The target is a chalcone isomerase domain-containing protein from Aeromonadaceae.

Target sequence: MKKLCVMLLLLVSSAWASPVADLTLVGQGRMSWLFWDLYQARFYSEDGRYQPGRYPQALSLRYQRNIDKEDLLTATVEEWQRLGVNWKPEWPQQLARLWPSVRTDDELVLRVDETGASSFYFNWRLLGRIEDPAFAPAFLAIWLSSDSRDPNLTRQLKGG

Starting minibinder sequence: QNEEEKEQLEFAKKMYKFYQKLLEKYKKKKEDGDDDDDDNDKIINFLEWQLFFFRIIYKQLKKQ

All structures here are computed, so every effect on binding is a prediction rather than a measurement.

The first step changes the binder's Ile57 to Tyr, and predicted binding drops sharply. Ile57, on the second helix, lies against the target's Trp33, Trp36 and Arg65. With tyrosine, the model finds no reliable placement for the binder. A plausible reading is that a long, rigid ring cannot fit where the compact isoleucine sits.

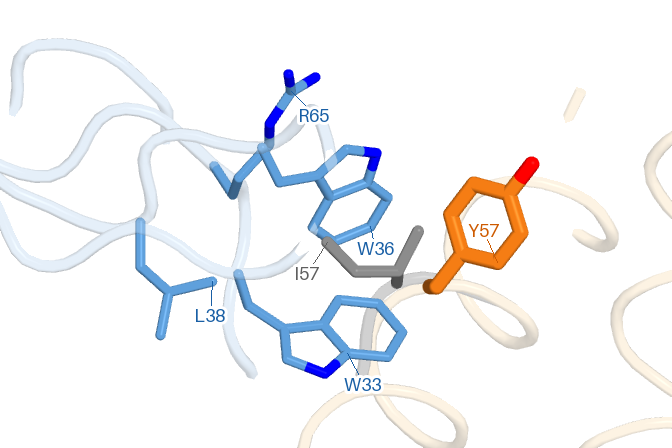
Ile57 to Tyr near the target's Trp33, Trp36, Leu38 and Arg65, with the old side chain gray, the new one orange and target residues blue. Here and below, any dashes link polar atoms that lie close in one sampled model; some don't hold up in repeat predictions, and the text doesn't count them.

Following Gln60 to Asp, also on the second helix, the binder is predicted to bind about as strongly as before. Gln60 touches the target's Arg65 and Asn66 and hydrogen-bonds to the Asn66 backbone. Aspartate keeps these contacts, adding a salt bridge to Arg65 and a further hydrogen bond to Asn66. Such exposed pairings may do little more than repay the cost of displacing water. The starting design remains the running best.

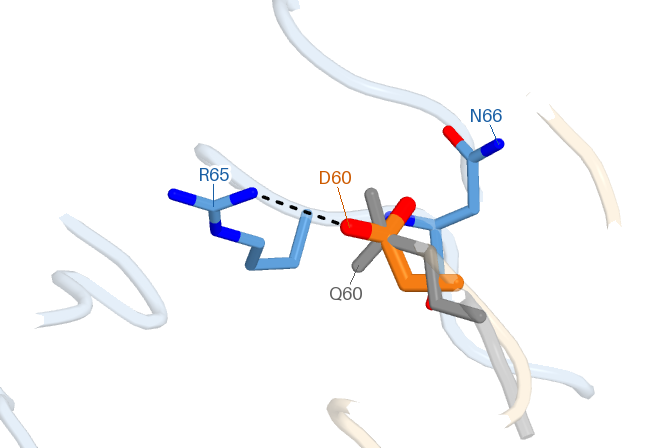
Gln60 to Asp beside the target's Arg65 and Asn66.

The next variant combines Ile43 to Lys, Asn45 to Asp and Gln60 to Asp, and in prediction it performs better than the running best. Position 43 has no stable contact with the target either way. Asn45 only grazes the target's Arg149, whereas Asp45 forms a salt bridge with it, and Asp60 again pairs with Arg65. Since Asp60 alone is neutral, the gain probably involves one or both of its companions. All three substitutions are carried forward.

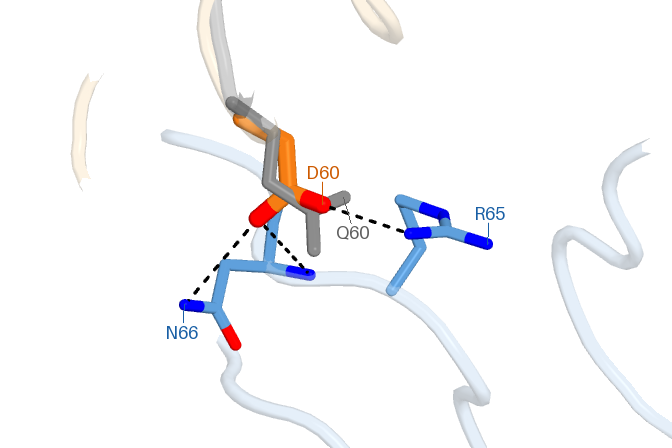
Gln60 to Asp with the target's Arg65 and Asn66.

For Gln8 to Phe, Phe11 to Asn and Ile57 to Val, the computed result is a loss in binding. On the first helix, Phe8 meets the target's Phe35 and Trp36 as glutamine does, but Asn11 gives up the contact with Phe35. Val57 still touches both target tryptophans but no longer reaches Arg65. The binder's Glu5 gains contacts with Phe35 and Trp36, which apparently do not make up for the reduced packing.

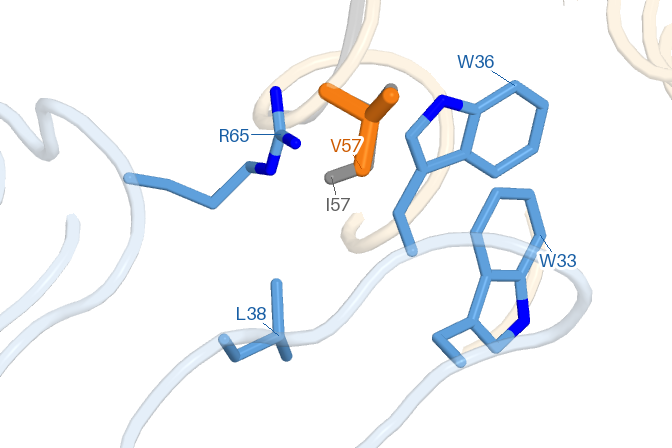
Ile57 to Val among the target's Trp33, Trp36, Leu38 and Arg65.

Leu9 to Ile, Ile56 to Phe and Asp60 to Glu together give a much weaker predicted binder. In the running best, Leu9 just brushes the target's Trp36, Ile56 rests on Ile67 and Asp71, and Asp60 bonds with Arg65 and Asn66. The variant has no dependable bound structure. Crowding by the ring at 56 or by the longer acid at 60 is possible, but the step cannot separate them.

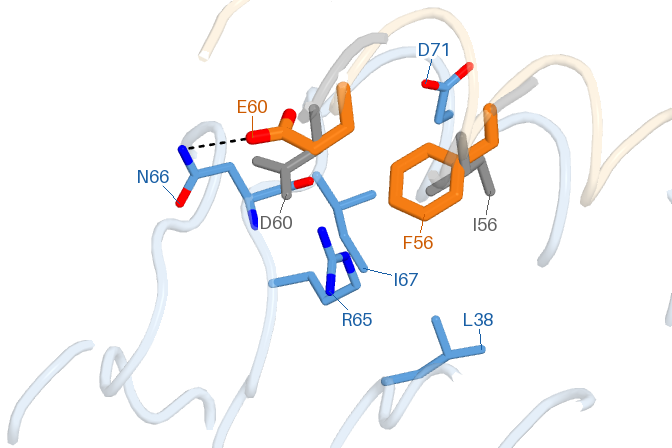
Ile56 to Phe and Asp60 to Glu near the target's Leu38, Arg65, Asn66, Ile67 and Asp71.

With Met15 to Ile, predicted binding stays level. Methionine reaches from the first helix to the target's Trp33 and Leu34, while the shorter, branched isoleucine touches only Leu34. The Trp33 contact from this position therefore seems dispensable. The running best keeps Met15.

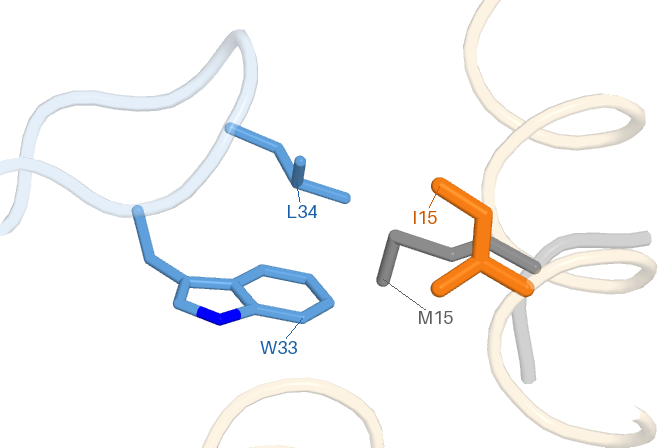
Met15 to Ile beside the target's Trp33 and Leu34.

After Gln8 to Leu, Phe11 to Tyr and Ala12 to Gly, the binder is expected to bind far more weakly. Leu8 preserves the contacts with the target's Phe35 and Trp36, and Tyr11 stays on Phe35. Gly12, however, lacks the methyl group that alanine sets against Trp36. Glycine also tends to destabilize helices, which makes it a reasonable suspect, although it is not tested alone.

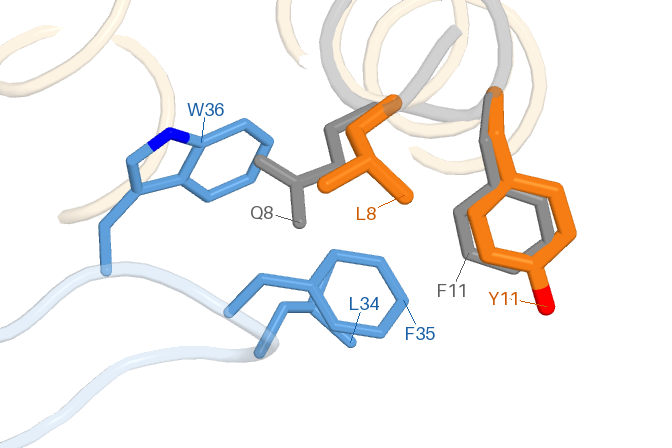
Gln8 to Leu and Phe11 to Tyr with the target's Leu34, Phe35 and Trp36.

A variant with Phe11 to Leu, Phe54 to Leu and Ile56 to Val does worse than the running best in predicted binding. Each smaller side chain keeps its target partners: Phe35 for position 11, which also gains Trp36; Trp33 for 54; and Ile67 and Asp71 for 56. Elsewhere, the binder's Ile57 loses Trp33 and Leu61 loses Trp36, while the first helix picks up contacts with those rings. Trimming several hydrophobic residues may loosen the second helix's fit.

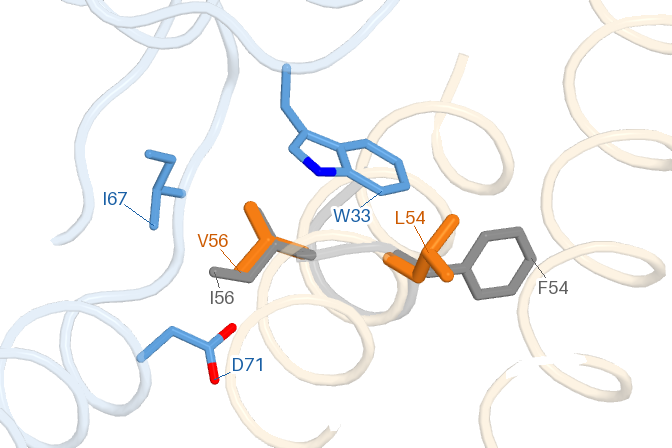
Ile56 to Val and Phe54 to Leu near the target's Trp33, Ile67 and Asp71.

For Ile57 to Trp, the model gives a large loss in binding. The new ring touches the target's Trp33 and Trp36 but not Arg65. Meanwhile, the binder's Ala12 and Leu61 come away from Trp36, and Met15 from Trp33. Taken with the tyrosine result, this suggests that a large aromatic at 57 props the surfaces apart.

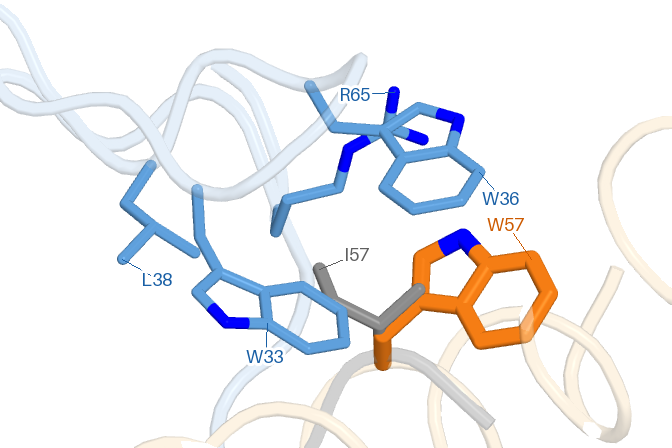
Ile57 to Trp among the target's Trp33, Trp36, Leu38 and Arg65.

Built from the running best, the variant with Leu9 to Gln, Asp45 to Trp and Phe52 to Val is the weaker binder in prediction. Gln9 loses a marginal contact with the target's Trp36. Trp45 lies against Arg82 but cannot form the salt bridge to Arg149. Val52 keeps Ala75 and loses Asp71, so it covers less of the target's helix. Any of these changes could contribute.

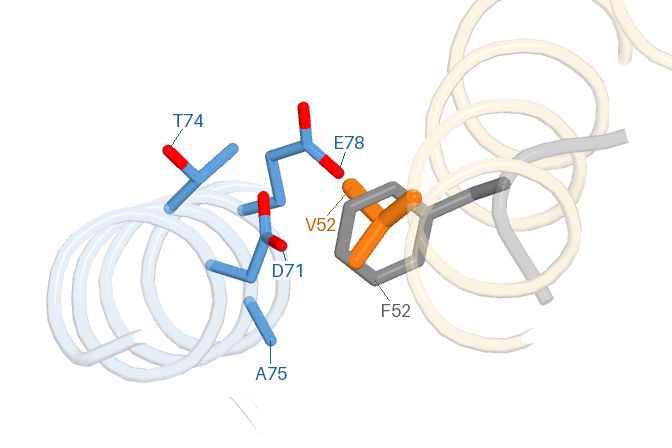
Phe52 to Val facing the target's Asp71, Thr74, Ala75 and Glu78.

Given Gln8 to Glu, Ala12 to Phe and Met15 to Gly, computed binding falls steeply. Glu8 loses the target's Phe35 and hardly meets Trp36, and Gly15 leaves Trp33 and Leu34. Phe12 does touch Trp36, but the binder's Leu61 no longer does. A bulky ring in alanine's place may disturb the packing, and glycine may weaken the first helix.

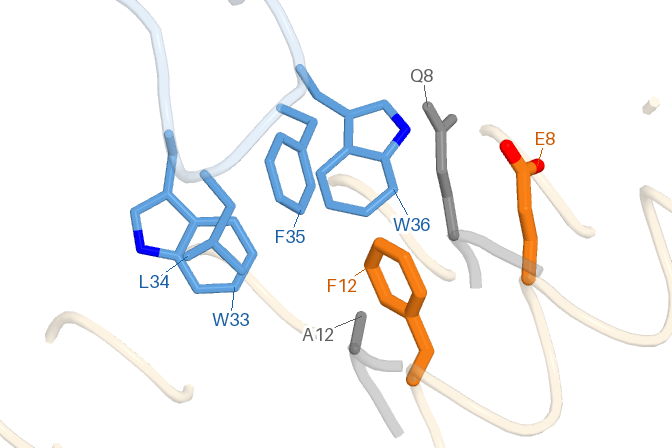
Gln8 to Glu and Ala12 to Phe near the target's Trp33, Leu34, Phe35 and Trp36.

Following Phe53 to Met, the binder is predicted to bind more strongly. Phe53, on the second helix, contacts the target's strand residues Met31, Trp33 and Leu38. Methionine keeps Trp33 and Leu38 but loses Met31, so the contacts alone do not explain the gain. Its flexible, nonpolar chain may simply conform better to this surface. Met53 joins the running best.

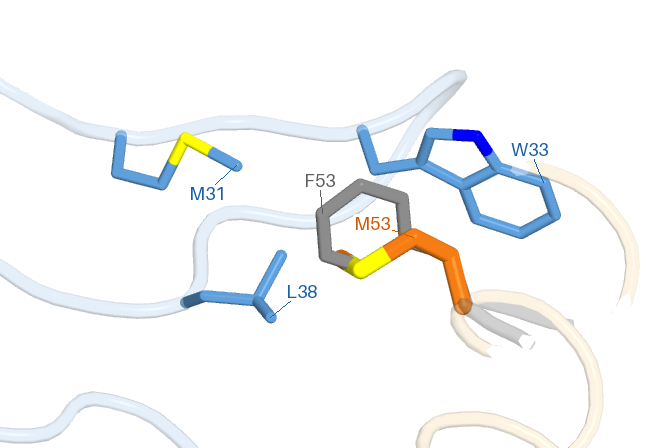
Phe53 to Met against the target's Met31, Trp33 and Leu38.

The Phe52 to Trp variant performs worse than the running best in the model. Phenylalanine lies across the target's Asp71, Thr74 and Ala75. Tryptophan loses Thr74, and a new backbone hydrogen bond between the binder's Asp45 and the target's Arg149 does not compensate. The wider ring presumably sits less well on this helical surface.

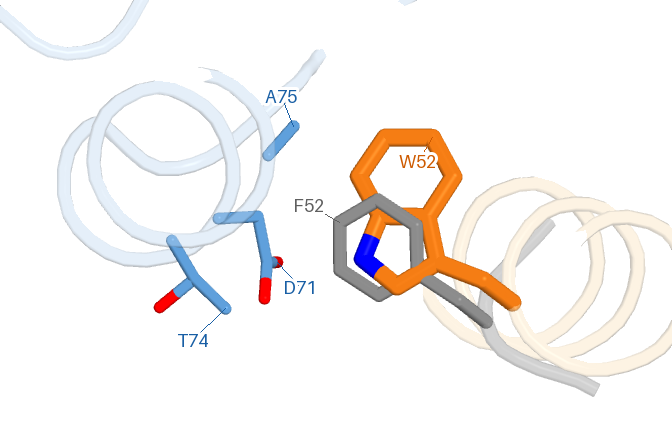
Phe52 to Trp with the target's Asp71, Thr74 and Ala75.

With Phe52 to Ala, Met53 to Ala and Lys59 to Asp, the predicted result is a severe loss of binding. No trustworthy complex emerges. The alanines remove most of the side-chain surface that meets the target's helix around Ala75 and its strand residues Trp33 and Leu38. Asp59 puts a negative charge where lysine forms salt bridges with the target's Asp68 and Asp71. Lost packing and charge repulsion are both likely causes.

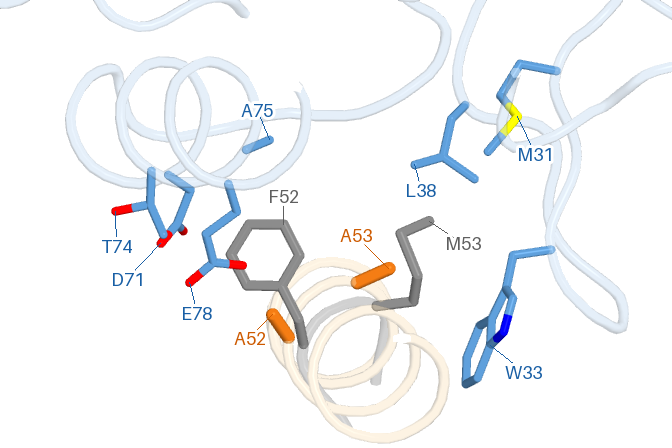
Met53 to Ala and Phe52 to Ala, laid onto the earlier design's pose, with the target's Met31, Trp33, Leu38, Asp71, Thr74, Ala75 and Glu78.

Gln8 to Glu, Trp49 to Tyr and Phe54 to Tyr yield a binder predicted to be neither stronger nor weaker. Glu8 now keeps the target's Phe35 and Trp36 and hydrogen-bonds to the latter, so glutamate can be accommodated here. Tyr49 retains Arg149 but loses Glu79, while Tyr54 extends from Trp33 to Leu34 and Trp36. The binder's Gln50 loses its hydrogen bond to Trp33, and Ala12 leaves Trp36. Gains and losses may cancel, and none of the substitutions is kept.

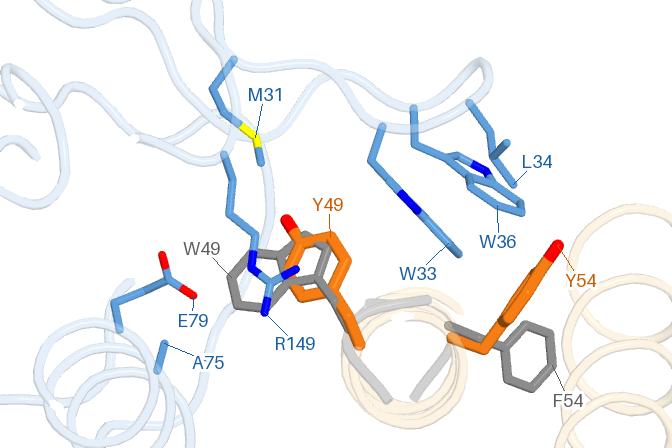
Trp49 to Tyr and Phe54 to Tyr with the target's Met31, Trp33, Leu34, Trp36, Ala75, Glu79 and Arg149.

Given Met53 to Trp, modelled binding holds steady. Tryptophan keeps the target's Trp33 and Leu38 and also reaches Ile67. This site evidently has room for a large ring, so methionine's advantage over phenylalanine is unlikely to be a simple matter of size. Met53 stays.

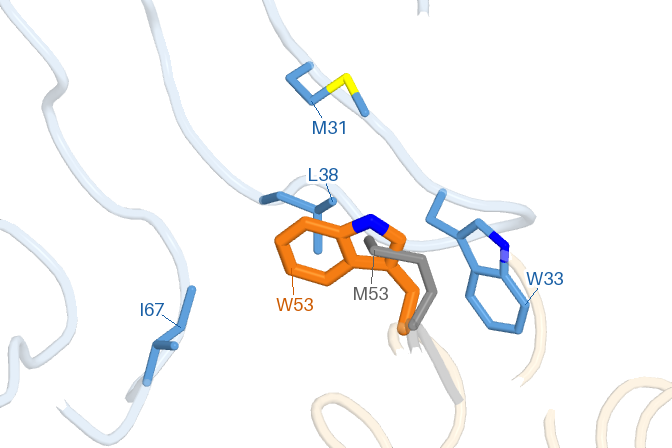
Met53 to Trp near the target's Met31, Trp33, Leu38 and Ile67.

Following Trp49 to Glu, Phe52 to Thr and Asp60 to Gln, the binder is predicted to bind much more weakly. Glu49 loses the target's Glu79 and forms a salt bridge with Arg149, but the binder's Asp45 loses its own bridge to that arginine. Thr52 keeps Ala75 and hydrogen-bonds to Glu78, while leaving Asp71 and Thr74. Gln60 lacks aspartate's polar bonds to Arg65 and Asn66. Since glutamine and aspartate are interchangeable in the starting design, the loss of aromatic surface is the likelier cause.

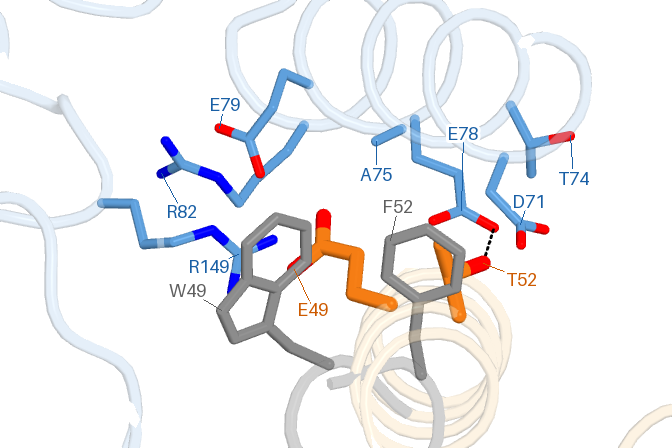
Phe52 to Thr and Trp49 to Glu with the target's Asp71, Thr74, Ala75, Glu78, Glu79, Arg82 and Arg149.

The variant with Asp45 to Gln, Phe52 to Met and Lys59 to Arg is on par with the running best in predicted binding. Gln45 stays against the target's Arg82 without the salt bridge to Arg149, so that bridge seems not to be essential. Met52 still covers Thr74 and Ala75, though not Asp71, and Arg59 preserves the bridges to Asp68 and Asp71. Conserving nonpolar bulk and positive charge may be enough here. The running best is unchanged.

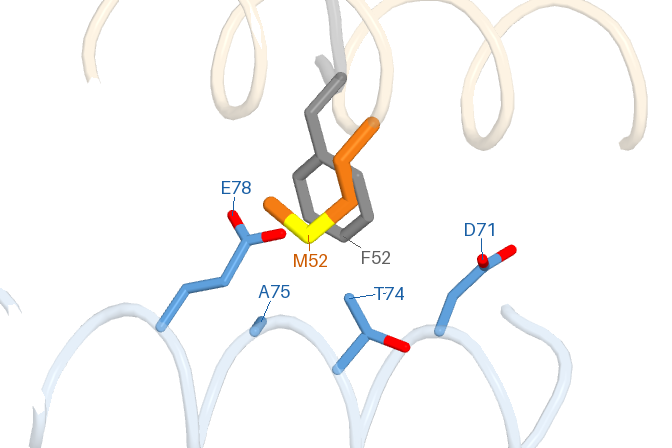
Phe52 to Met facing the target's Asp71, Thr74, Ala75 and Glu78.

For Met15 to Ile, Arg55 to Lys and Lys63 to Gln, the computed result is a gain in binding. In this background, positions 15 and 55 make no lasting contact with the target before or after. Position 63 trades a salt bridge with the target's Asp68 for a hydrogen bond to Asn66, and the binder's Asp60 loses a hydrogen bond to that asparagine. These exchanges do not clearly explain the improvement, and no single substitution can take the credit. All three are kept.

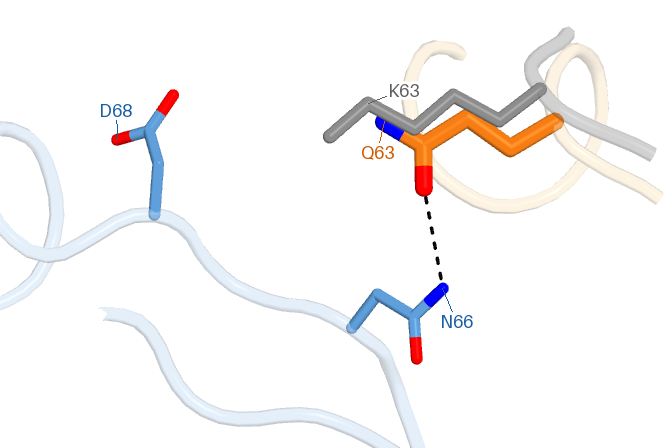
Lys63 to Gln beside the target's Asn66 and Asp68.

The best design overall thus carries Met15 to Ile, Ile43 to Lys, Asn45 to Asp, Phe53 to Met, Arg55 to Lys, Gln60 to Asp and Lys63 to Gln. It is predicted to bind far better than the start, with a confidently modelled interface.

Final sequence: QNEEEKEQLEFAKKIYKFYQKLLEKYKKKKEDGDDDDDDNDKKIDFLEWQLFMFKIIYKDLKQQ

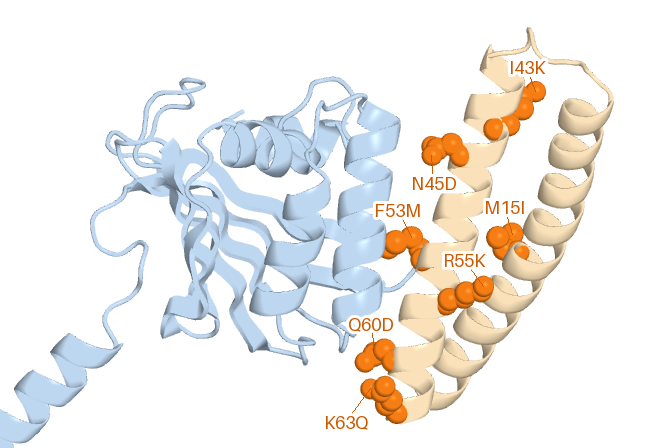
The whole final complex, with the target pale blue, the binder pale orange and the side chains that differ from the start as orange spheres.

The predictions favor a binder that fits closely around the target's exposed Trp33, Phe35 and Trp36. The binder's first helix supplies Gln8, Phe11 and the small Ala12, and its second supplies Gln50, Met53, Phe54, Ile57 and Leu61. The single substitutions give the clearest guidance: isoleucine rather than a large aromatic at 57, and methionine or tryptophan rather than phenylalanine at 53.

Along the target's helix, the predictions favor an aromatic at binder position 49, phenylalanine or perhaps methionine at 52, and isoleucine at 56. At the polar edges, they favor lysine or arginine at 59, facing the target's Asp68 and Asp71. Aspartates at 45 and 60 complement the target's Arg149 and Arg65, though neither salt bridge is shown to help by itself, and Gln63 hydrogen-bonds to the target's Asn66.

The predictions argue against tyrosine or tryptophan at 57 and tryptophan at 52. With less certainty, because these appear only in combinations, they also argue against glycine in the first helix, a bulky residue at 12, small or polar residues at 52, an acid at 59, and shrinking several hydrophobic contact residues at once.